# Antibody Fv substitutions against a DUF3137 domain-containing protein

The target was a DUF3137 domain-containing protein from Bacteroides acidifaciens.

Target sequence: MSNISIINSDRSFAIRFFNFKYNDDSDYNYFQYKLCIENATFKVSTDTYSFVDELYRFRENLISFLRKEIKIIHFAPLEGMWQIKLSWRDAEIISLEGGISDIENIRSSLEFHVFLSIRDLLKTAKELGDFLLLYNKKSI

Starting Fv, with heavy (HC) and light (LC) chains each numbered sequentially: VH: QVQLQQSGAELMKPGASVKISCKATGYNITNFFTEWVKQRPGHGLEWIGEILVGRGKTNYNEKFKGKATFTADTSSNTAYMQLSSLTSEDSAVYYCARASIFLAGRERYWGQGTSVTVSS VL: DIKMTQSPSSMYASLGERVTITCKASQDIEKYLSWFQQKPGKSPKTLIYRGSTLADGVPSRFSGSGSGQDYSLTISSLEYEDMGIYYCLQKYKRPYTFGSGTKLEIK

In silico complex, binder last:
């Protein structure tokens, strides 16, 4: 039941990552999981995956971004089904842009642009860090 | 519209090398595995391996390590497989296919195949 | 390596007949199994993925079933266009492996 989420301050928009299943196949270490994006108007979900090293890198980037050491984070899976971009709008407000699309022949897509506080993204970084720590304990 | 177009048939001598191309349209090869499959006359299909260009990942079936080498050219959206030290056992039709790990088994798009004939 | 045992290797069937082709895996593959059709001189075409999901544009007379080690492809009412060779493929663990194929001919 471990979840990682990106939720804005008034909880009107959420991205949730859940139902993680670890796979260790040949030279690949990856998670399969579900992604859900929702607000009052829509709720969309898809099955997706991330290599373990991609999640570690995303956490490192979140921390560097929150320290103002980097200005932009791009996070996208290989198949281009969904992606997000985090950037600073000003000293305290974070812009979250992203989209999800159907990569089959139907070519439907959804795009969003919302704002987060530093506290909102700190919560995400903690959730991702706790998730990776739990994974590391079980894999050792 | 997703398509995979392979290079034409090859007649080769034993000991030579051949390079088969697989040009993708309708998607970016950096976002998907490209798989390679061998089909010998009167035999079934064998998975040779895969390349994930966007992550620098390759995986070869042990049977084909040293025989097959995968490369890609992202500017032309084309994957390649080179077969080295050809013998008559390498005579086959070779397919490329677009594949996805998390949608396992969803190999919706196959190339048309490339026939390689090795004769002395 | 996961061995896929496909049967029968060939069969003759009449128009409108129900046809069943089977694949048995040497271990549990958790429904990571696909079925392909290959017509003479053509590349393979995906029919079923994930054990039972019908691929886009595939007629509803095709269905897939099974779990664990045992999987089946069924054609509910055979049509002339269904002649060809049918293969299963497991994508549970690398190296991915195919069944040996089933040649379906109409008498």

All structures and binding outcomes here were computed, not measured.

## HC E50W

With HC E50W, the predicted affinity for the target fell. HC E50, in CDR-H2, had hydrogen-bonded to target Y28. The variant could not be placed reliably, so its contacts were unknown. Tryptophan probably removed a useful hydrogen-bond acceptor and may also have crowded the tyrosine. The starting design remained the parent sequence.

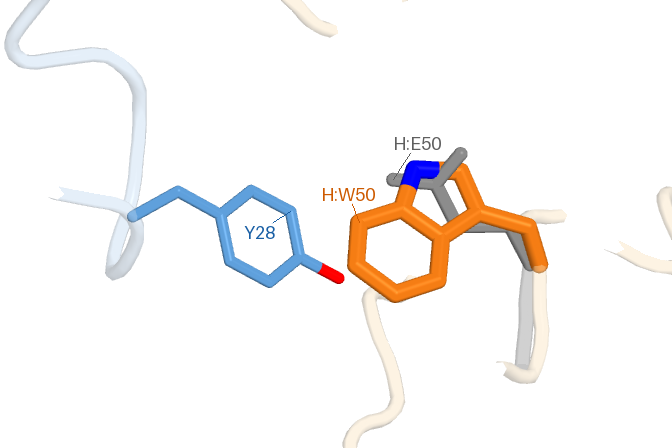
HC E50W overlaid on the parent pose beside target Y28, with the old side chain gray, the new one orange and target residues blue. Only one of the repeated predictions is pictured each time, with dashes for its possible hydrogen bonds; the text follows the consensus of the predictions, so the two can differ.

## HC G56D + HC I101V

For the binder carrying HC G56D + HC I101V, modelled association was on par with the parent sequence. HC position 56 made no stable target contact as either residue. In CDR-H3, HC I101 had grazed target E79, whereas valine packed against target Y28 and formed a backbone hydrogen bond to E79. LC R94 added a salt bridge to target D27. These contacts brought no evident benefit, and neither substitution was kept.

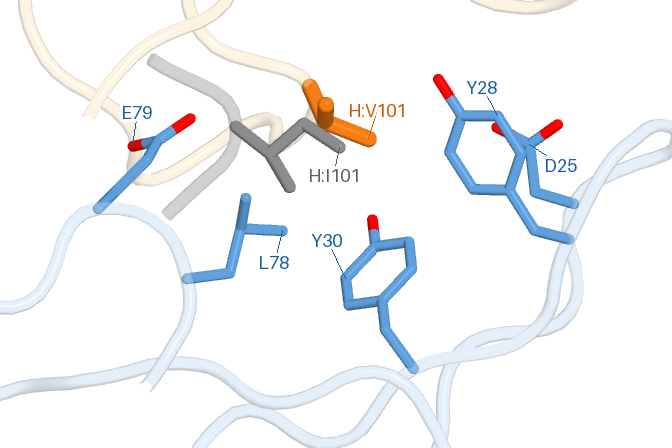
HC I101V with target D25, Y28, Y30, L78 and E79.

## HC T58A

In this binder, HC T58A did not alter predicted binding. The threonine had only brushed target Y28, and alanine made no lasting contact, suggesting there had been little to lose. Threonine was retained.

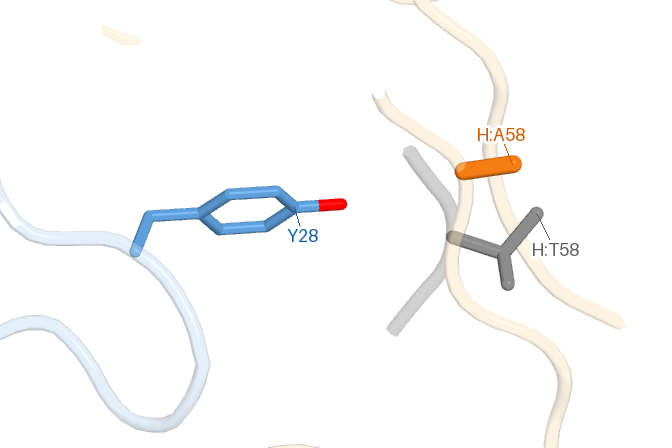
HC T58A with target Y28.

## HC R55S

Once HC R55S was in the sequence, computed affinity was essentially unchanged. The CDR-H2 arginine had formed a salt bridge with target E54, hydrogen-bonded to the target A76 backbone and rested against target L78. Serine lost all of this. New contacts may have compensated, as HC N59 and HC I101 engaged target Y28 and LC R94 paired with target D27. The substitution was not adopted.

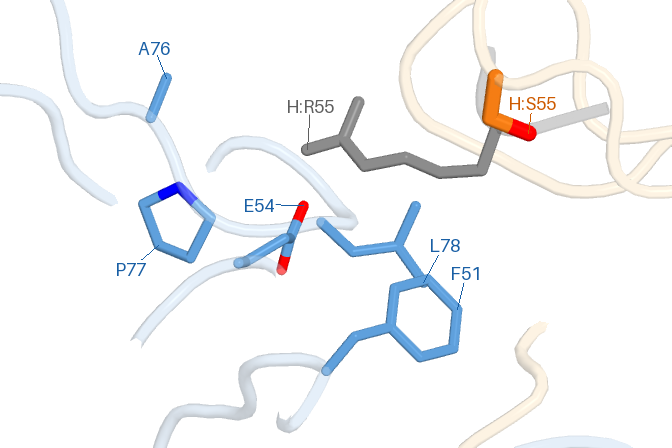
HC R55S with target F51, E54, A76 and L78.

## HC S100G

With HC S100G, predicted affinity stayed about where it was. The CDR-H3 serine's hydrogen bond to target E79 gave way to a glancing contact, while LC R94 gained packing against target D27. That hydrogen bond appeared dispensable in this setting, though the parent sequence kept its serine.

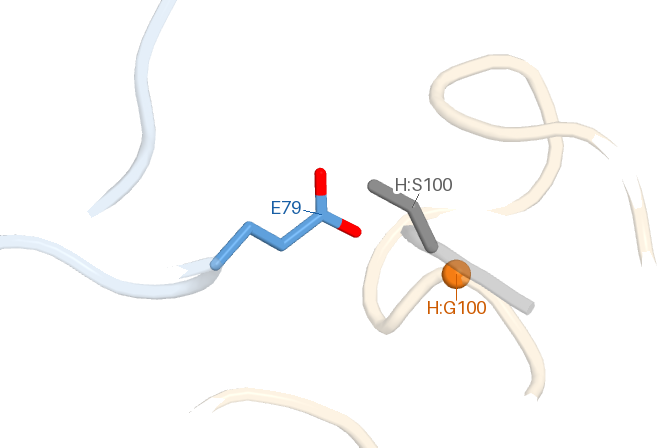
HC S100G with target E79.

## HC N59D + HC Y109R

For the variant carrying HC N59D + HC Y109R, predicted association was comparable to that of the parent sequence. Both original residues had made only marginal contacts. HC D59 formed a hydrogen bond to target S26 and a backbone hydrogen bond to target Y28, and HC R109 formed a salt bridge with target E104. The cost of stripping water from charged groups may have offset these bonds. Neither substitution went forward.

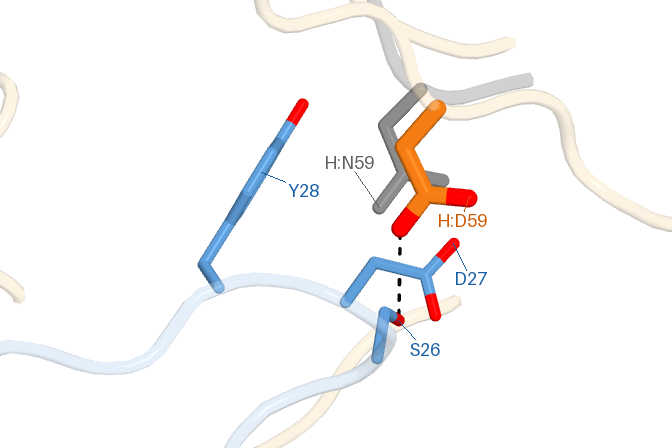
HC N59D with target S26, D27 and Y28.

## HC I101M

In this binder, HC I101M boosted predicted binding. Where isoleucine had skimmed target E79, methionine packed against target Y30. Its longer, unbranched side chain plausibly reached an aromatic surface that isoleucine and valine could not. Elsewhere, HC E50 gained packing against target Y28, and HC R106 stopped packing against target E104. This variant became the parent sequence.

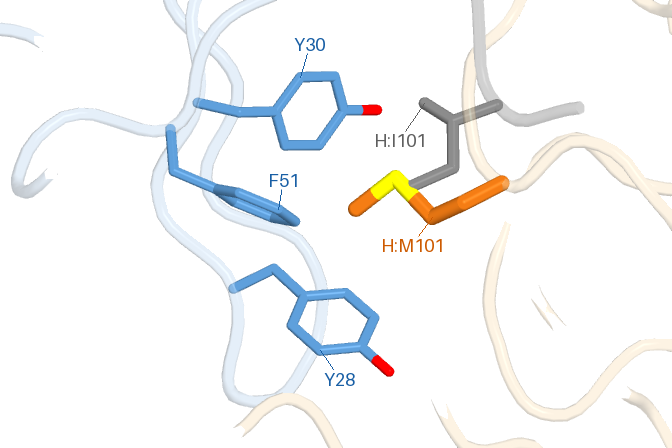
HC I101M with target Y28, Y30 and F51.

## HC R106W

Once HC R106W was introduced, expected affinity was lower. In the parent sequence, this CDR-H3 arginine formed a salt bridge with target E79 and lay against target M81. No dependable model of the variant complex emerged, but a bulky, neutral ring probably suited this acidic region less well than a flexible cation. Arginine stayed.

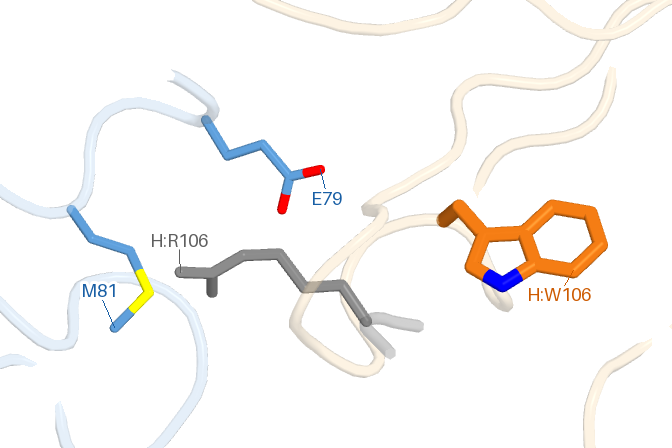
HC R106W overlaid on the parent pose, with target E79 and M81.

## HC R55D

With HC R55D, modelled affinity held roughly steady. Aspartate gave up the arginine's contacts with target E54, A76 and L78 and placed a negative charge near target D53. HC F33 gained packing against target F51, while HC E50 and LC R94 each lost some packing. The contacts did not explain why the charge reversal was tolerated, and it was not kept.

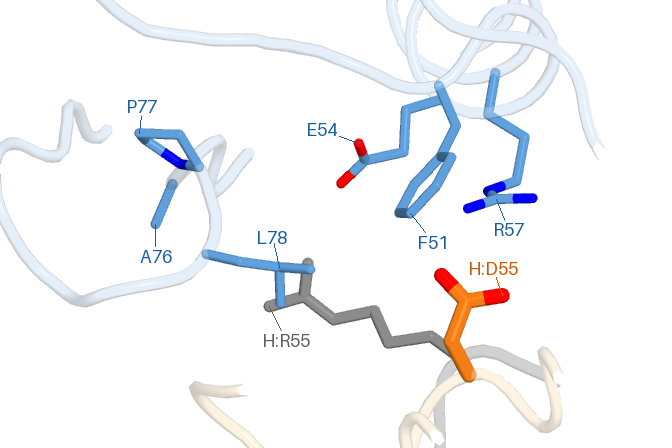
HC R55D with target F51, E54, R57, A76 and L78.

## HC Y109A

For the binder carrying HC Y109A, computed association was level with the parent sequence. The CDR-H3 tyrosine had scarcely reached target E104, and alanine had no persistent partner, so the ring seemed to contribute little in this pose. The parent sequence was left as it was.

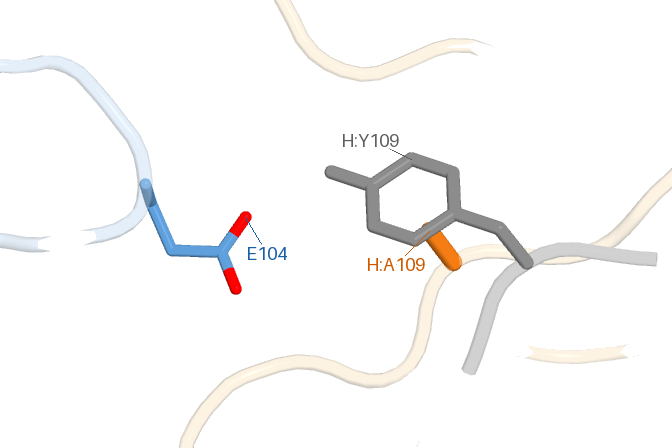
HC Y109A with target E104.

## HC R55Y

In this binder, HC R55Y made no clear difference to predicted binding. Tyrosine replaced the salt bridge to target E54 with a hydrogen bond and packed against target F51, E54 and L78. HC K57 lost a salt bridge to target D53. With serine, aspartate and tyrosine all tolerated, HC position 55 appeared permissive in this pose. Arginine was again retained.

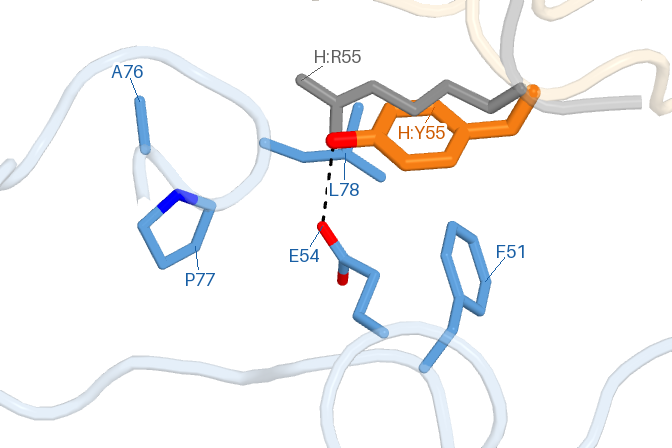
HC R55Y with target F51, E54, A76 and L78.

## HC G54A + HC F102S

Once HC G54A + HC F102S were in the sequence, predicted affinity was much higher. HC G54, in CDR-H2, had lacked a stable contact, whereas alanine packed against target L78. In CDR-H3, HC F102 had lain against target Y49, and serine instead met target T48.

The pose also shifted. HC N31 moved its hydrogen bond from the backbone of target E79 to that of L78, and HC R55 exchanged target E54 for D53 as its salt-bridge partner while gaining contact with target F51. The added methyl may have filled a hydrophobic gap, and removing the ring may have let the loops settle differently, but neither substitution was tested alone. Both entered the parent sequence.

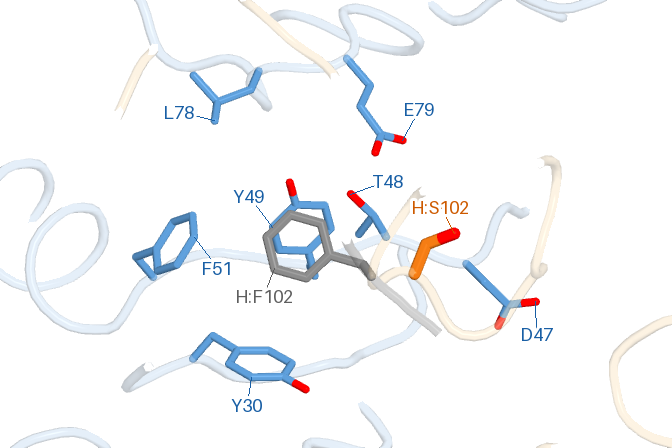
HC F102S with target Y30, D47, T48, Y49 and E79.

## LC K93R

With LC K93R, expected affinity remained about the same. The CDR-L3 lysine had lightly touched target D25, and arginine packed against it without forming a salt bridge. Exchanging one cation for another apparently added little, and lysine was kept.

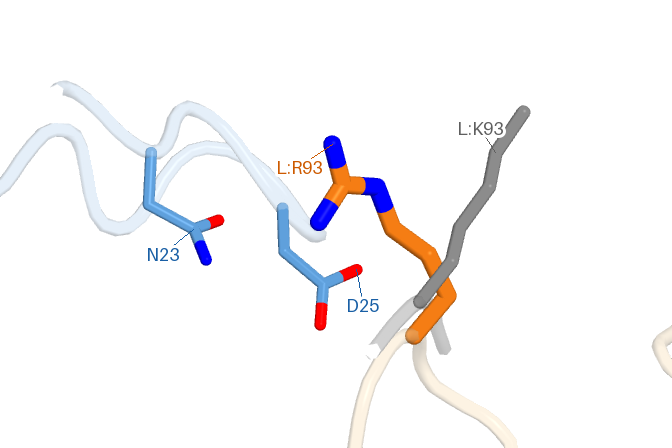
LC K93R with target N23 and D25.

## HC F32Y + HC R55M

For the binder carrying HC F32Y + HC R55M, modelled association was strongly disfavored relative to the parent sequence. In CDR-H1, HC Y32 preserved packing against target E79 and added a hydrogen bond to its backbone. HC M55 packed across target F51, D53, E54 and L78 but could not maintain the D53 salt bridge. Despite other new contacts, the hydrogen bonds from HC N31 to target L78 and HC N59 to target S26 disappeared, as did HC S102 packing against target T48.

The arginine's charge might have mattered more since the pose shifted, or the new hydroxyl might have displaced neighboring loops. The variant could not separate these explanations, and both substitutions were dropped.

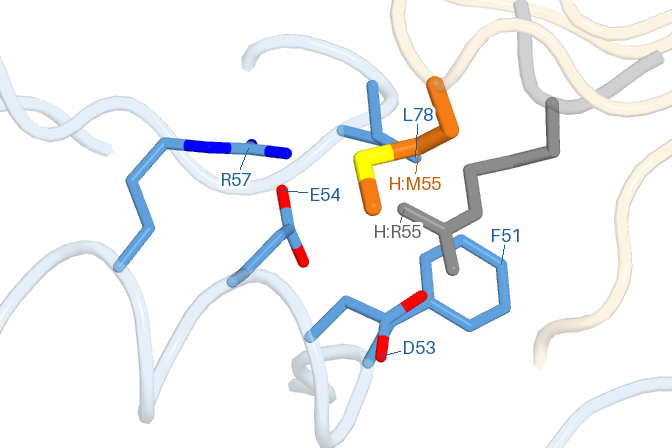
HC R55M with target F51, D53, E54 and L78.

## HC K57Y

In this binder, HC K57Y strengthened predicted binding. The CDR-H2 lysine had packed against target Y28, whereas tyrosine contacted both Y28 and F51, suggesting that a ring better covered this aromatic patch. HC M101 and HC S102 gained hydrogen bonds to target E79, although some contacts with target L78 were lost. The substitution was carried forward.

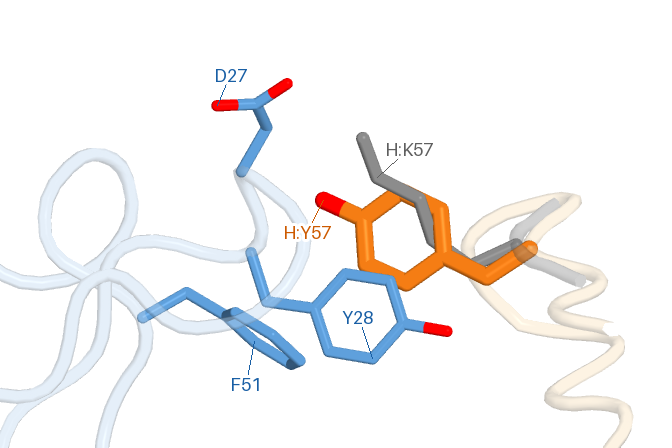
HC K57Y with target D27, Y28 and F51.

## HC G54A + HC K57Y + HC I101M + HC F102S

The best design combined these substitutions. It had a confidently modelled interface and was predicted to bind far better than the starting Fv.

Final sequence: VH: QVQLQQSGAELMKPGASVKISCKATGYNITNFFTEWVKQRPGHGLEWIGEILVARGYTNYNEKFKGKATFTADTSSNTAYMQLSSLTSEDSAVYYCARASMSLAGRERYWGQGTSVTVSS VL: DIKMTQSPSSMYASLGERVTITCKASQDIEKYLSWFQQKPGKSPKTLIYRGSTLADGVPSRFSGSGSGQDYSLTISSLEYEDMGIYYCLQKYKRPYTFGSGTKLEIK

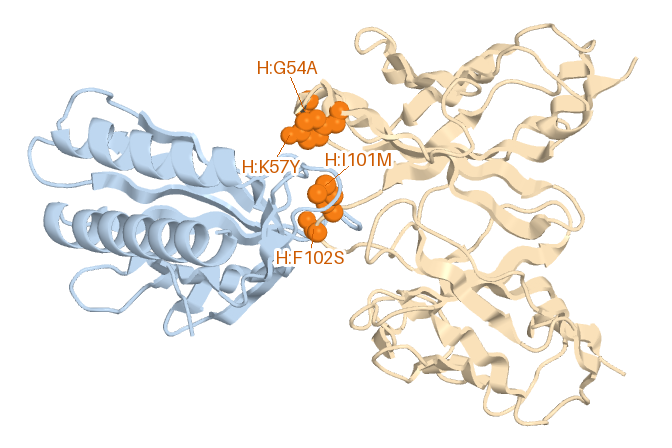
The final complex, with the target pale blue, the binder pale orange and the substituted side chains as orange spheres.

The predictions favored heavy-chain coverage of the target's aromatic and aliphatic surface: a flexible hydrophobic side chain at HC 101 against target Y30 and Y49, and an aromatic one at HC 57 against target Y28 and F51. Small residues at HC 54 and HC 102, beside target L78 and T48, were favored as a pair.

Polar contacts surrounded this packing. HC E50 hydrogen-bonded to target Y28, and HC residues 100 to 102 to target E79. HC R55 paired with target D53, HC R98 and R108 with target E104, LC R94 with target D25, and LC E30 with target K21, although most of these charged positions were never varied.

The predictions argued for keeping glutamate at HC 50 and arginine at HC 106 rather than tryptophan, and for avoiding HC F32Y + HC R55M together. The substitutions tried at HC 56, 58, 59, 100 and 109 and LC 93 offered no predicted gain, even where they added contacts.